A binder for this site has to cover a largely nonpolar helical surface, reach the aromatic side chains of the neighbouring strands, and still accommodate the charged groups scattered around the edge. The target is a Dabb family protein from Sphingomonadaceae, and the binder is a nanobody of 116 residues, numbered sequentially along its chain rather than by an antibody scheme. Every structure and outcome here is computed, so each statement about binding is a prediction from a modelled interface, with no measurement behind it.

Target sequence: MFVHIFAFKWKDAATAAHVDAAVRAVVAFRGVVDGLSDVFIGSNVSDNAPEYTTTAAMMFASRQAYDAYVVHPAHVALLDWLVPLIDPIELDFEAVIQDA

Starting nanobody: QVQLQESGGGLVQAGGSLRLSCVASGRISDSYLMVWFRQAPGKERKFVAAIGRSRTYEAESVKGRFTISRDNAKNTVHLQMNSLKPEDTAVYYCHSRKVLSPPEYWGKGTQVTVSS

Here is the predicted structure of the unmutated complex.
């Protein structure tokens, strides 16, 4: 399981419509991107780093599925308009299996 | 600061081939997303092909005709364009980025003109 975590601060040029469009685009990846098993995206309710108002986790079956997502045209189309409007963080990892 | 420079555009007859190159002036990690876009006059910029660390994707309109490849030792991305059609006429732009995070880079574009 490969996990892609990200969060955004939205720059001053961003509108509520941009936020809604980003959320809808990320949710829609579930039906389009092979090997993407789960998508969670929402508003940050933590008092720790509250400036990152949009946060998400995407669960991929493998690192290879994530690599395919990176080049996917739906992802590229989102980045084309999204990236100028955000200050992001990204935290990506292979899931640790807790087992005896 | 990295600059991207496209080359290899020009005028070609329909059915012909061109090879576009995009050379980065500085080192770009092999994990960067590299993208070719194209823009015809009066139209929006369209995705053509992307290459990441280990995967590629070519748009359906060019699949089987265009191939994206990457030479990380030379900081170069190529777009091999075969079986060209007049509909492929556009300015082709090279774009480079980390996924969400800065930095990102754009080339100035190279003109491709396909005559019927």

In the starting model, the nanobody's L33, V35, F37, F47, A50 and Y57 cover the target's V70, V71, P73 and V76. Its CDR2 loop lies against the target's D67, its framework R45 forms a salt bridge with D80, and its CDR3 reaches the strands. Below, swapped residues always belong to the binder, and the residues they touch belong to the target. Each candidate is built on the running best, initially this design.

The first candidate combines L100->F and E104->W in CDR3. L100 packs against F6, F8, L79, P88 and E90, with a backbone hydrogen bond to E90, while E104 only grazes V83 and P84. We would expect binding to be far weaker than the running best's. No reliable pose emerges. The added bulk may be hard to accommodate, but neither swap can be singled out.

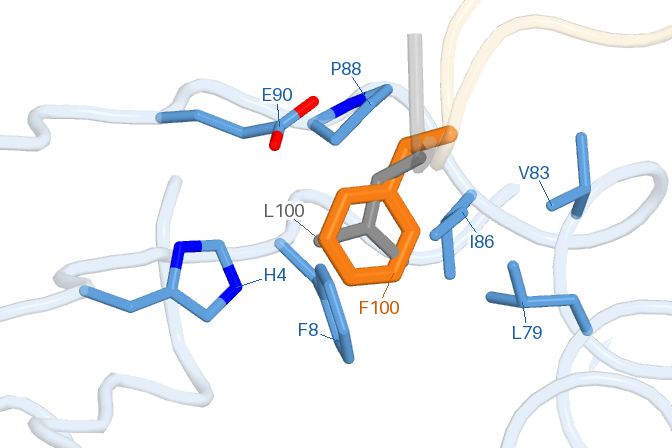
L100->F beside the target's F8, L79, P88 and E90, with the old side chain in gray, the new one in orange and target residues in blue. In every panel, a dashed line is a polar contact in that particular model; the discussion ignores those that don't recur across predictions.

The swap M34->T changes a CDR1 residue with no steady target contact. In the model this mutant looks like an improvement, and it becomes the running best. Threonine makes no steady contact either, so the contacts do not explain the gain. A β-branched residue might support the strand that presents the neighbouring L33 and V35.

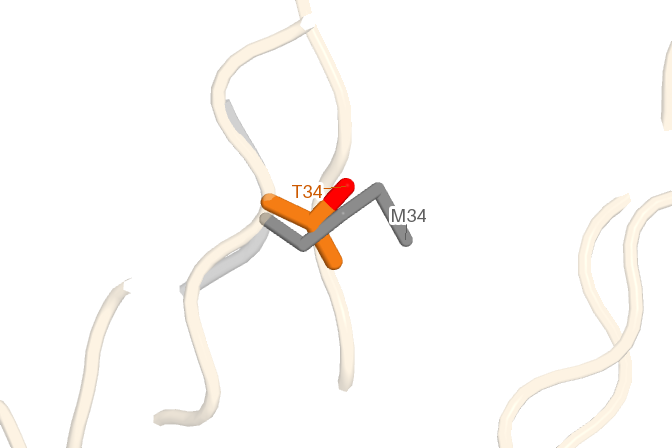
M34->T, with no target residue near enough to be drawn.

Next, Y57->Q in CDR2 accompanies S101->I in CDR3. Y57 rests on V71, H72 and P73, and S101 now only brushes P88 and E90. The variant is predicted to be strongly affinity-lowering. Glutamine keeps V71 and P73 but loses H72, while isoleucine packs against P88, I89 and E90, and the binder's P102 gains P88. Extra CDR3 packing may fail to repay the loss of an aromatic ring, although the isoleucine could itself be costly.

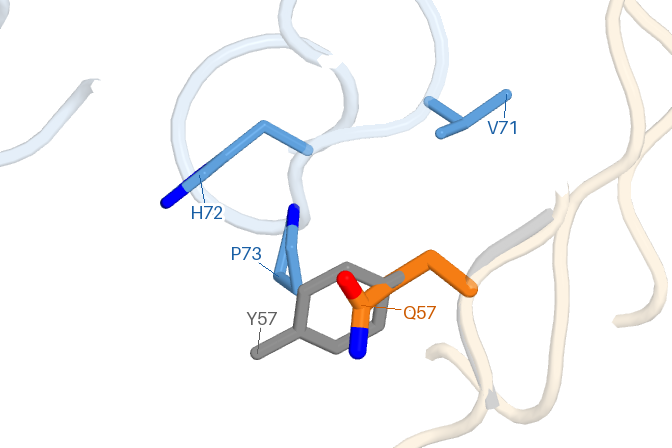
Y57->Q beside the target's V71, H72 and P73.

Another candidate pairs V35->E in CDR1 with G52->Q in CDR2. V35 packs against V76, and G52 lightly touches V71. Binding is expected to fall far below that of the running best. The model cannot place the binder with confidence. Burying a carboxylate against valine is a plausible cause, though the glutamine is not tested separately.

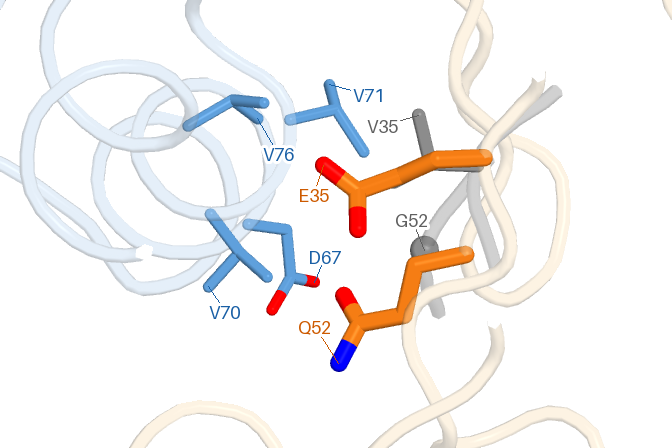
V35->E and G52->Q near the target's D67, V70, V71 and V76.

S54->K replaces a CDR2 serine that hydrogen-bonds to D67. Computationally, this looks like a large step backward. Lysine scarcely reaches D67 despite its opposite charge, and the binder's Y57 loses H72. A long side chain here may unsettle the loop without finding a salt bridge.

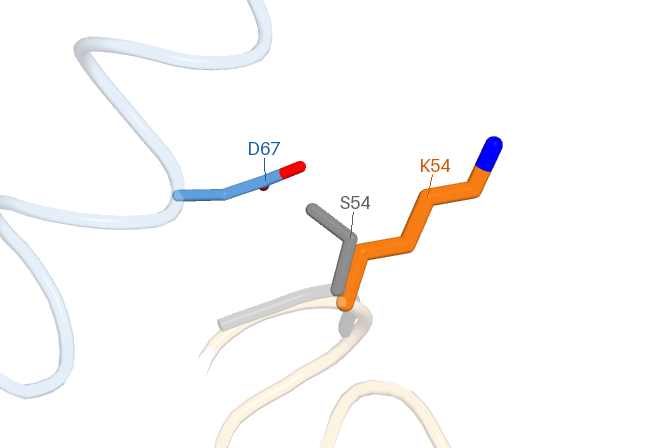
S54->K beside the target's D67.

S54->L exchanges the same hydrogen-bonding serine for a nonpolar residue. The variant is modelled as affinity-lowering, though less severely than the lysine. Leucine also makes only glancing contact with D67. Together, these results suggest that the position suits a small polar side chain better than a long one.

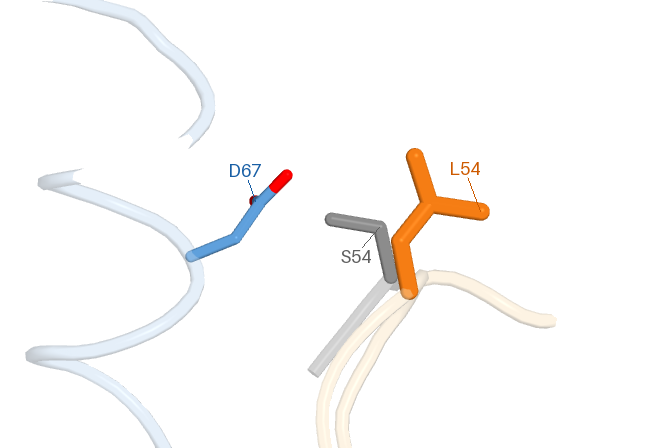
S54->L beside the target's D67.

A50->F and R53->D then alter CDR2 together. A50 packs against V71, while R53 lies along R63 and D67, close to the like charge of the former and salt-bridged to the latter. We would expect much weaker binding than the running best's. No dependable pose is found. Phenylalanine may overfill the space beside V71, and aspartate would face the negative D67, so either could be responsible.

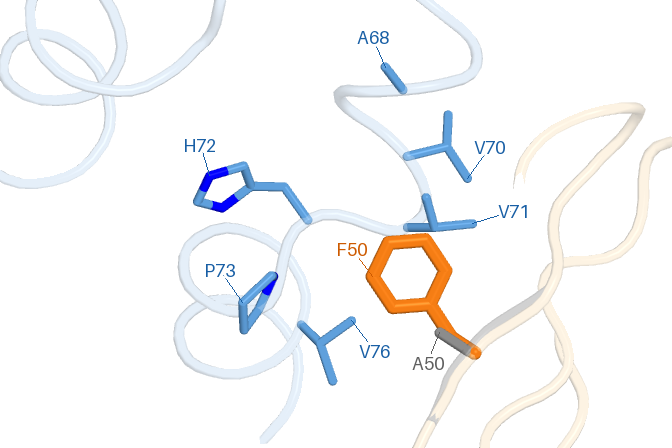
A50->F, laid onto the earlier design's pose, among the target's V70, V71, H72, P73 and V76.

R53->Y, made alone, removes the arginine that packs against R63 and pairs with D67. The prediction looks like a step backward. Tyrosine retains packing on D67 but gives up the salt bridge and the contact with R63. The arginine's reach and charge seem to be worth more than relief from the nearby like charge.

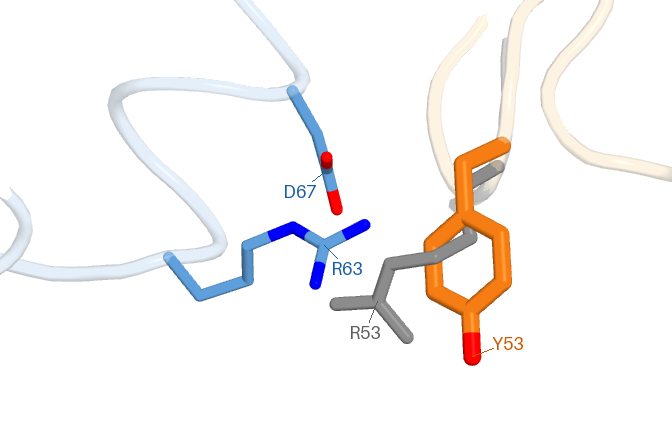
R53->Y beside the target's R63 and D67.

V35->Y puts an aromatic ring in place of the valine that meets V76. This variant is computed to be sharply affinity-lowering. It yields no trustworthy pose, as with the earlier candidate carrying glutamate here. The position probably has room only for a compact nonpolar group.

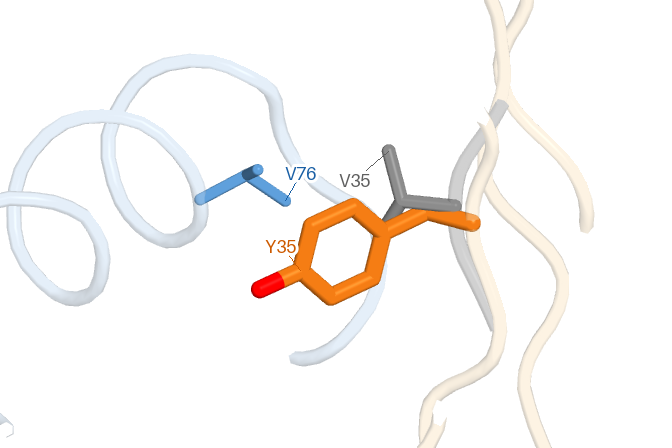
V35->Y beside the target's V76.

The next candidate joins A50->I to R55->Y in CDR2. A50 sits against V71, and R55 against D67 and A68. Predicted binding is far weaker than the running best's. Tyrosine keeps the arginine's partners and isoleucine adds V76, but the binder's L33 loses V71, and its V35 and F37 lose V76. Isoleucine may act as a wedge that lifts its neighbours away, though the tyrosine's share is unknown.

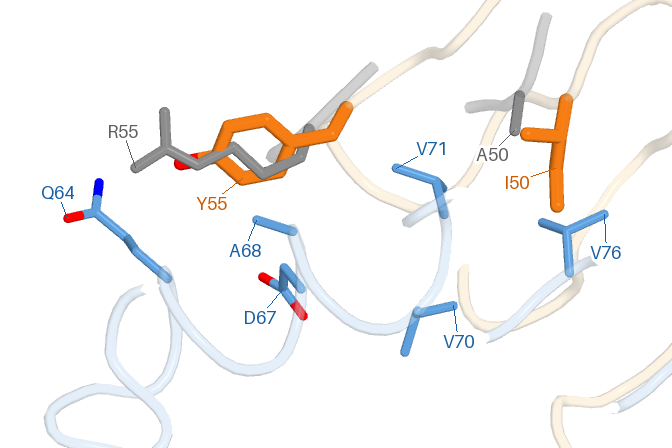
A50->I and R55->Y near the target's D67, A68, V71 and V76.

A50->E and I51->G change the alanine that packs against V71 and the CDR2 isoleucine that just brushes it. In the model, the mutant looks like a major setback. Its placement on the target is uncertain. Glutamate would bring charge to a nonpolar patch, and glycine could loosen the base of the loop.

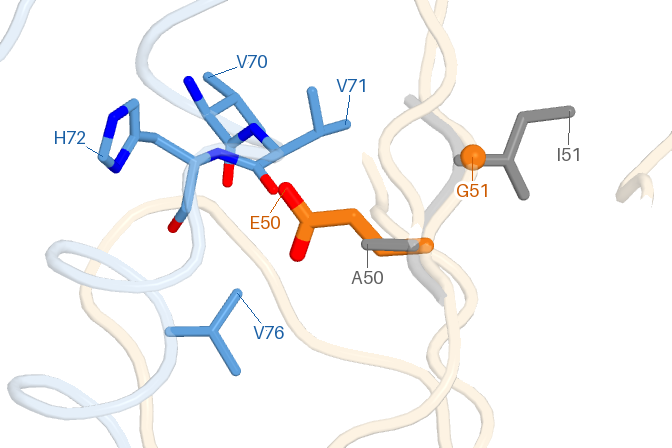
A50->E and I51->G, laid onto the earlier design's pose, near the target's V70, V71, H72 and V76.

Y57->W comes with V99->P in CDR3. Y57 covers V71, H72 and P73, and V99 packs against V70. The variant is predicted to lower affinity greatly. Again no convincing pose results. The larger ring may not fit, or proline may distort the backbone leading into L100.

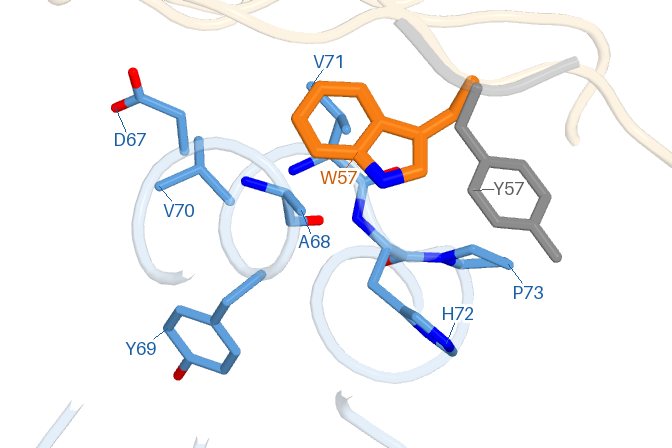
Y57->W, laid onto the earlier design's pose, near the target's V70, V71, H72 and P73.

R55->A shortens the arginine that lies on D67 and A68. We would expect binding to be stronger than the running best's, and the swap is carried forward. Alanine retains only D67, and the binder's R53 loses its salt bridge, so the contacts do not account for the gain. Removing a flexible, charged side chain may reduce the cost of ordering and desolvating the loop.

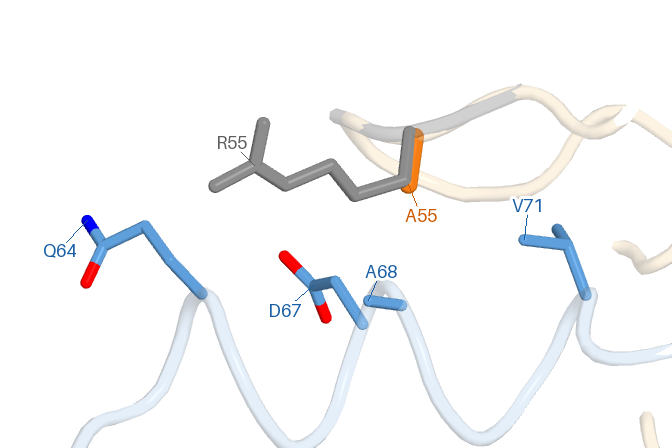
R55->A near the target's Q64, D67, A68 and V71.

A further candidate combines L33->V in CDR1 with S54->V. L33 packs against V70 and V71, and S54 hydrogen-bonds to D67. The modelled mutant looks like a large step backward. V33 hardly reaches V70 and loses V71, while V54 packs against D67 without a hydrogen bond. The binder's R53 regains its salt bridge and V99 its contact with V70, but these apparently cannot offset the shorter side chain at 33, the missing hydroxyl at 54, or both.

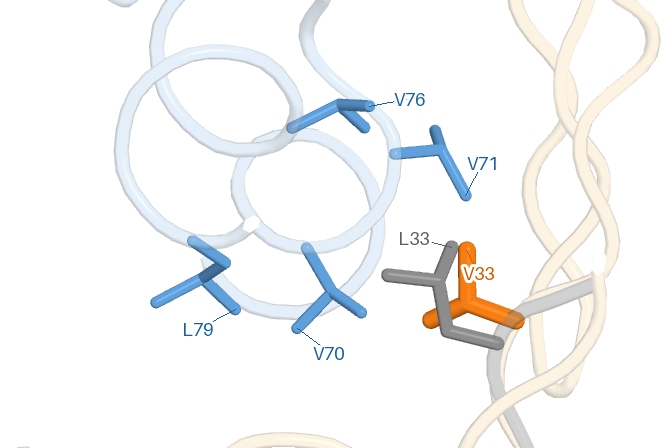
L33->V near the target's V70, V71, V76 and L79.

L33->N is then paired with L100->F. L33 covers V70 and V71, and L100 at this stage packs against L79, P88 and E90. The variant is computed to be strongly affinity-lowering. Phenylalanine adds F6 and F8, and the binder's V99 picks up V70, but asparagine keeps only V71 and the binder's A55 leaves D67. A polar amide on the valine patch is a likely liability. However, phenylalanine at 100 has now appeared in two poorly rated candidates and cannot be cleared.

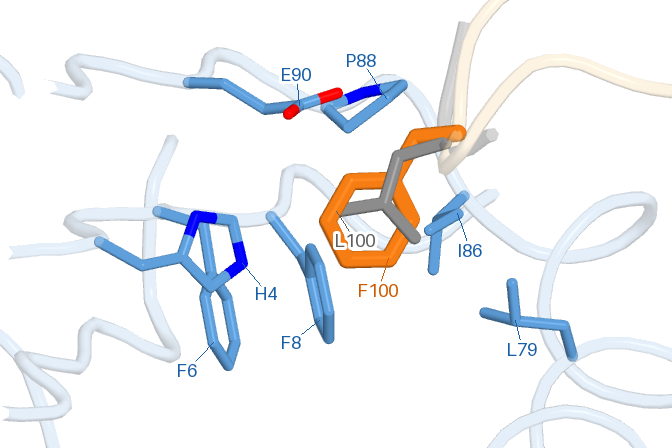
L100->F among the target's F6, F8, L79, P88 and E90.

Y57->F removes just the hydroxyl from the ring lying on V71, H72 and P73. We would expect binding on par with the running best's, and the tyrosine stays. Phenylalanine keeps the same partners, which suggests that the ring does the work and the hydroxyl contributes little.

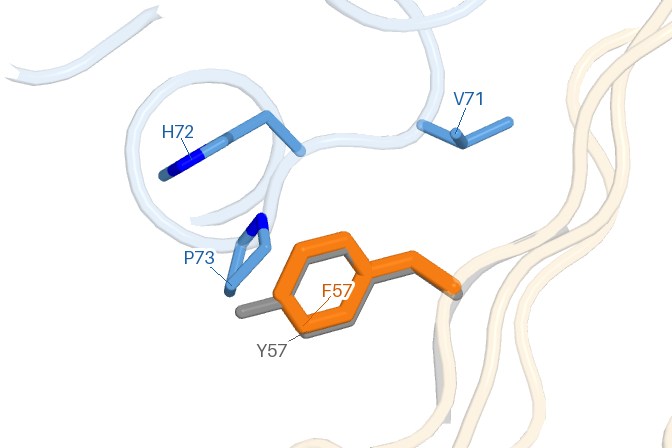
Y57->F beside the target's V71, H72 and P73.

G52->Y and S54->T are made together in CDR2, where G52 grazes V71 and S54 hydrogen-bonds to D67. By prediction this mutant looks like an improvement, and it becomes the running best. Tyrosine packs against Y66, D67 and V70, while threonine has no steady contact. Elsewhere in the binder, R53 recovers its salt bridge with D67, A55 gains V71, and S101 hydrogen-bonds to E90. The ring plausibly fills space that glycine leaves empty, but neither swap is isolated. The hydrogen bond from 54 is dispensable in this setting, so the earlier losses there may owe more to size or loop shape.

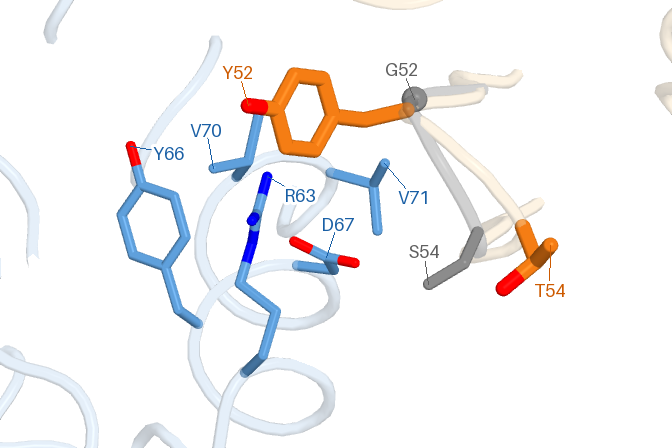
G52->Y and S54->T near the target's R63, Y66, D67, V70 and V71.

L33->A and Y52->M replace the leucine on V70 and V71 and the tyrosine on Y66, D67 and V70. The variant is predicted to lower affinity markedly. Alanine barely reaches V70, and methionine holds D67 and V70 but loses Y66. The binder's V99 gains V70, while its R53 stops packing on R63 and its A55 leaves V71. Both swaps probably thin the cover over this helix.

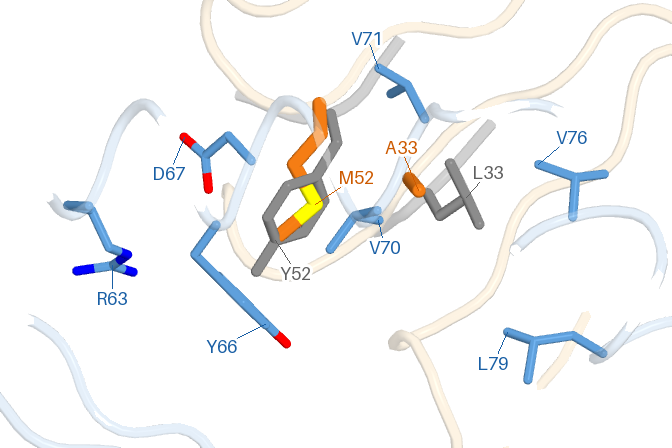
L33->A and Y52->M near the target's R63, Y66, D67, V70 and V71.

The best design overall carries M34->T, G52->Y, S54->T and R55->A. It is predicted to bind far better than the starting nanobody, and its interface is modelled with confidence.

Final nanobody: QVQLQESGGGLVQAGGSLRLSCVASGRISDSYLTVWFRQAPGKERKFVAAIYRTATYEAESVKGRFTISRDNAKNTVHLQMNSLKPEDTAVYYCHSRKVLSPPEYWGKGTQVTVSS

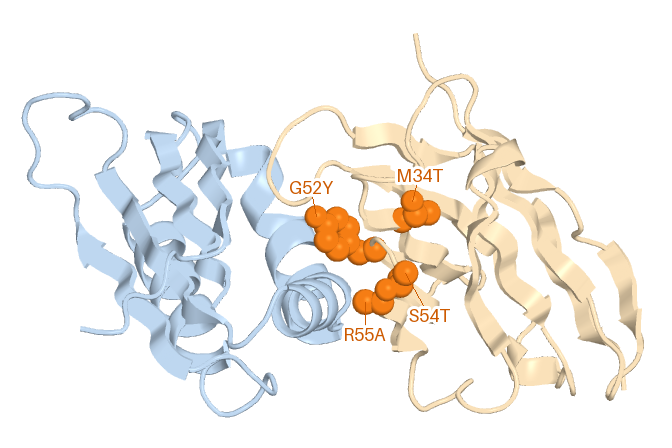
The whole final complex, with the target in pale blue, the binder in pale orange and the side chains that differ from the start as orange spheres.

The predictions favor a closely fitted nonpolar cover over the target's V70, V71, P73 and V76. On the binder, that means leucine at 33, compact valine at 35, alanine at 50, and tyrosine or phenylalanine at 57, supported by the untested framework residues F37 and F47. Around the target's Y66 and D67, they favor tyrosine at 52 together with threonine at 54, arginine at 53 and alanine at 55. Threonine is also preferred to methionine at 34, without direct contact. The binder's L100 and S101 hold the strands through packing and hydrogen bonds to E90, while its R97 lies on L79 and V83 and its R45 pairs with D80, though those arginines are never varied.

The changes to avoid are bulk or charge at 35 and 50, a shorter or polar residue at 33, and long side chains at 54. Phenylalanine at 100 is also suspect, and the evidence at 33, 50 and 100 comes only from paired swaps. In these models, a new contact is no guarantee of stronger binding, particularly when it comes with the loss of packing on the central valines.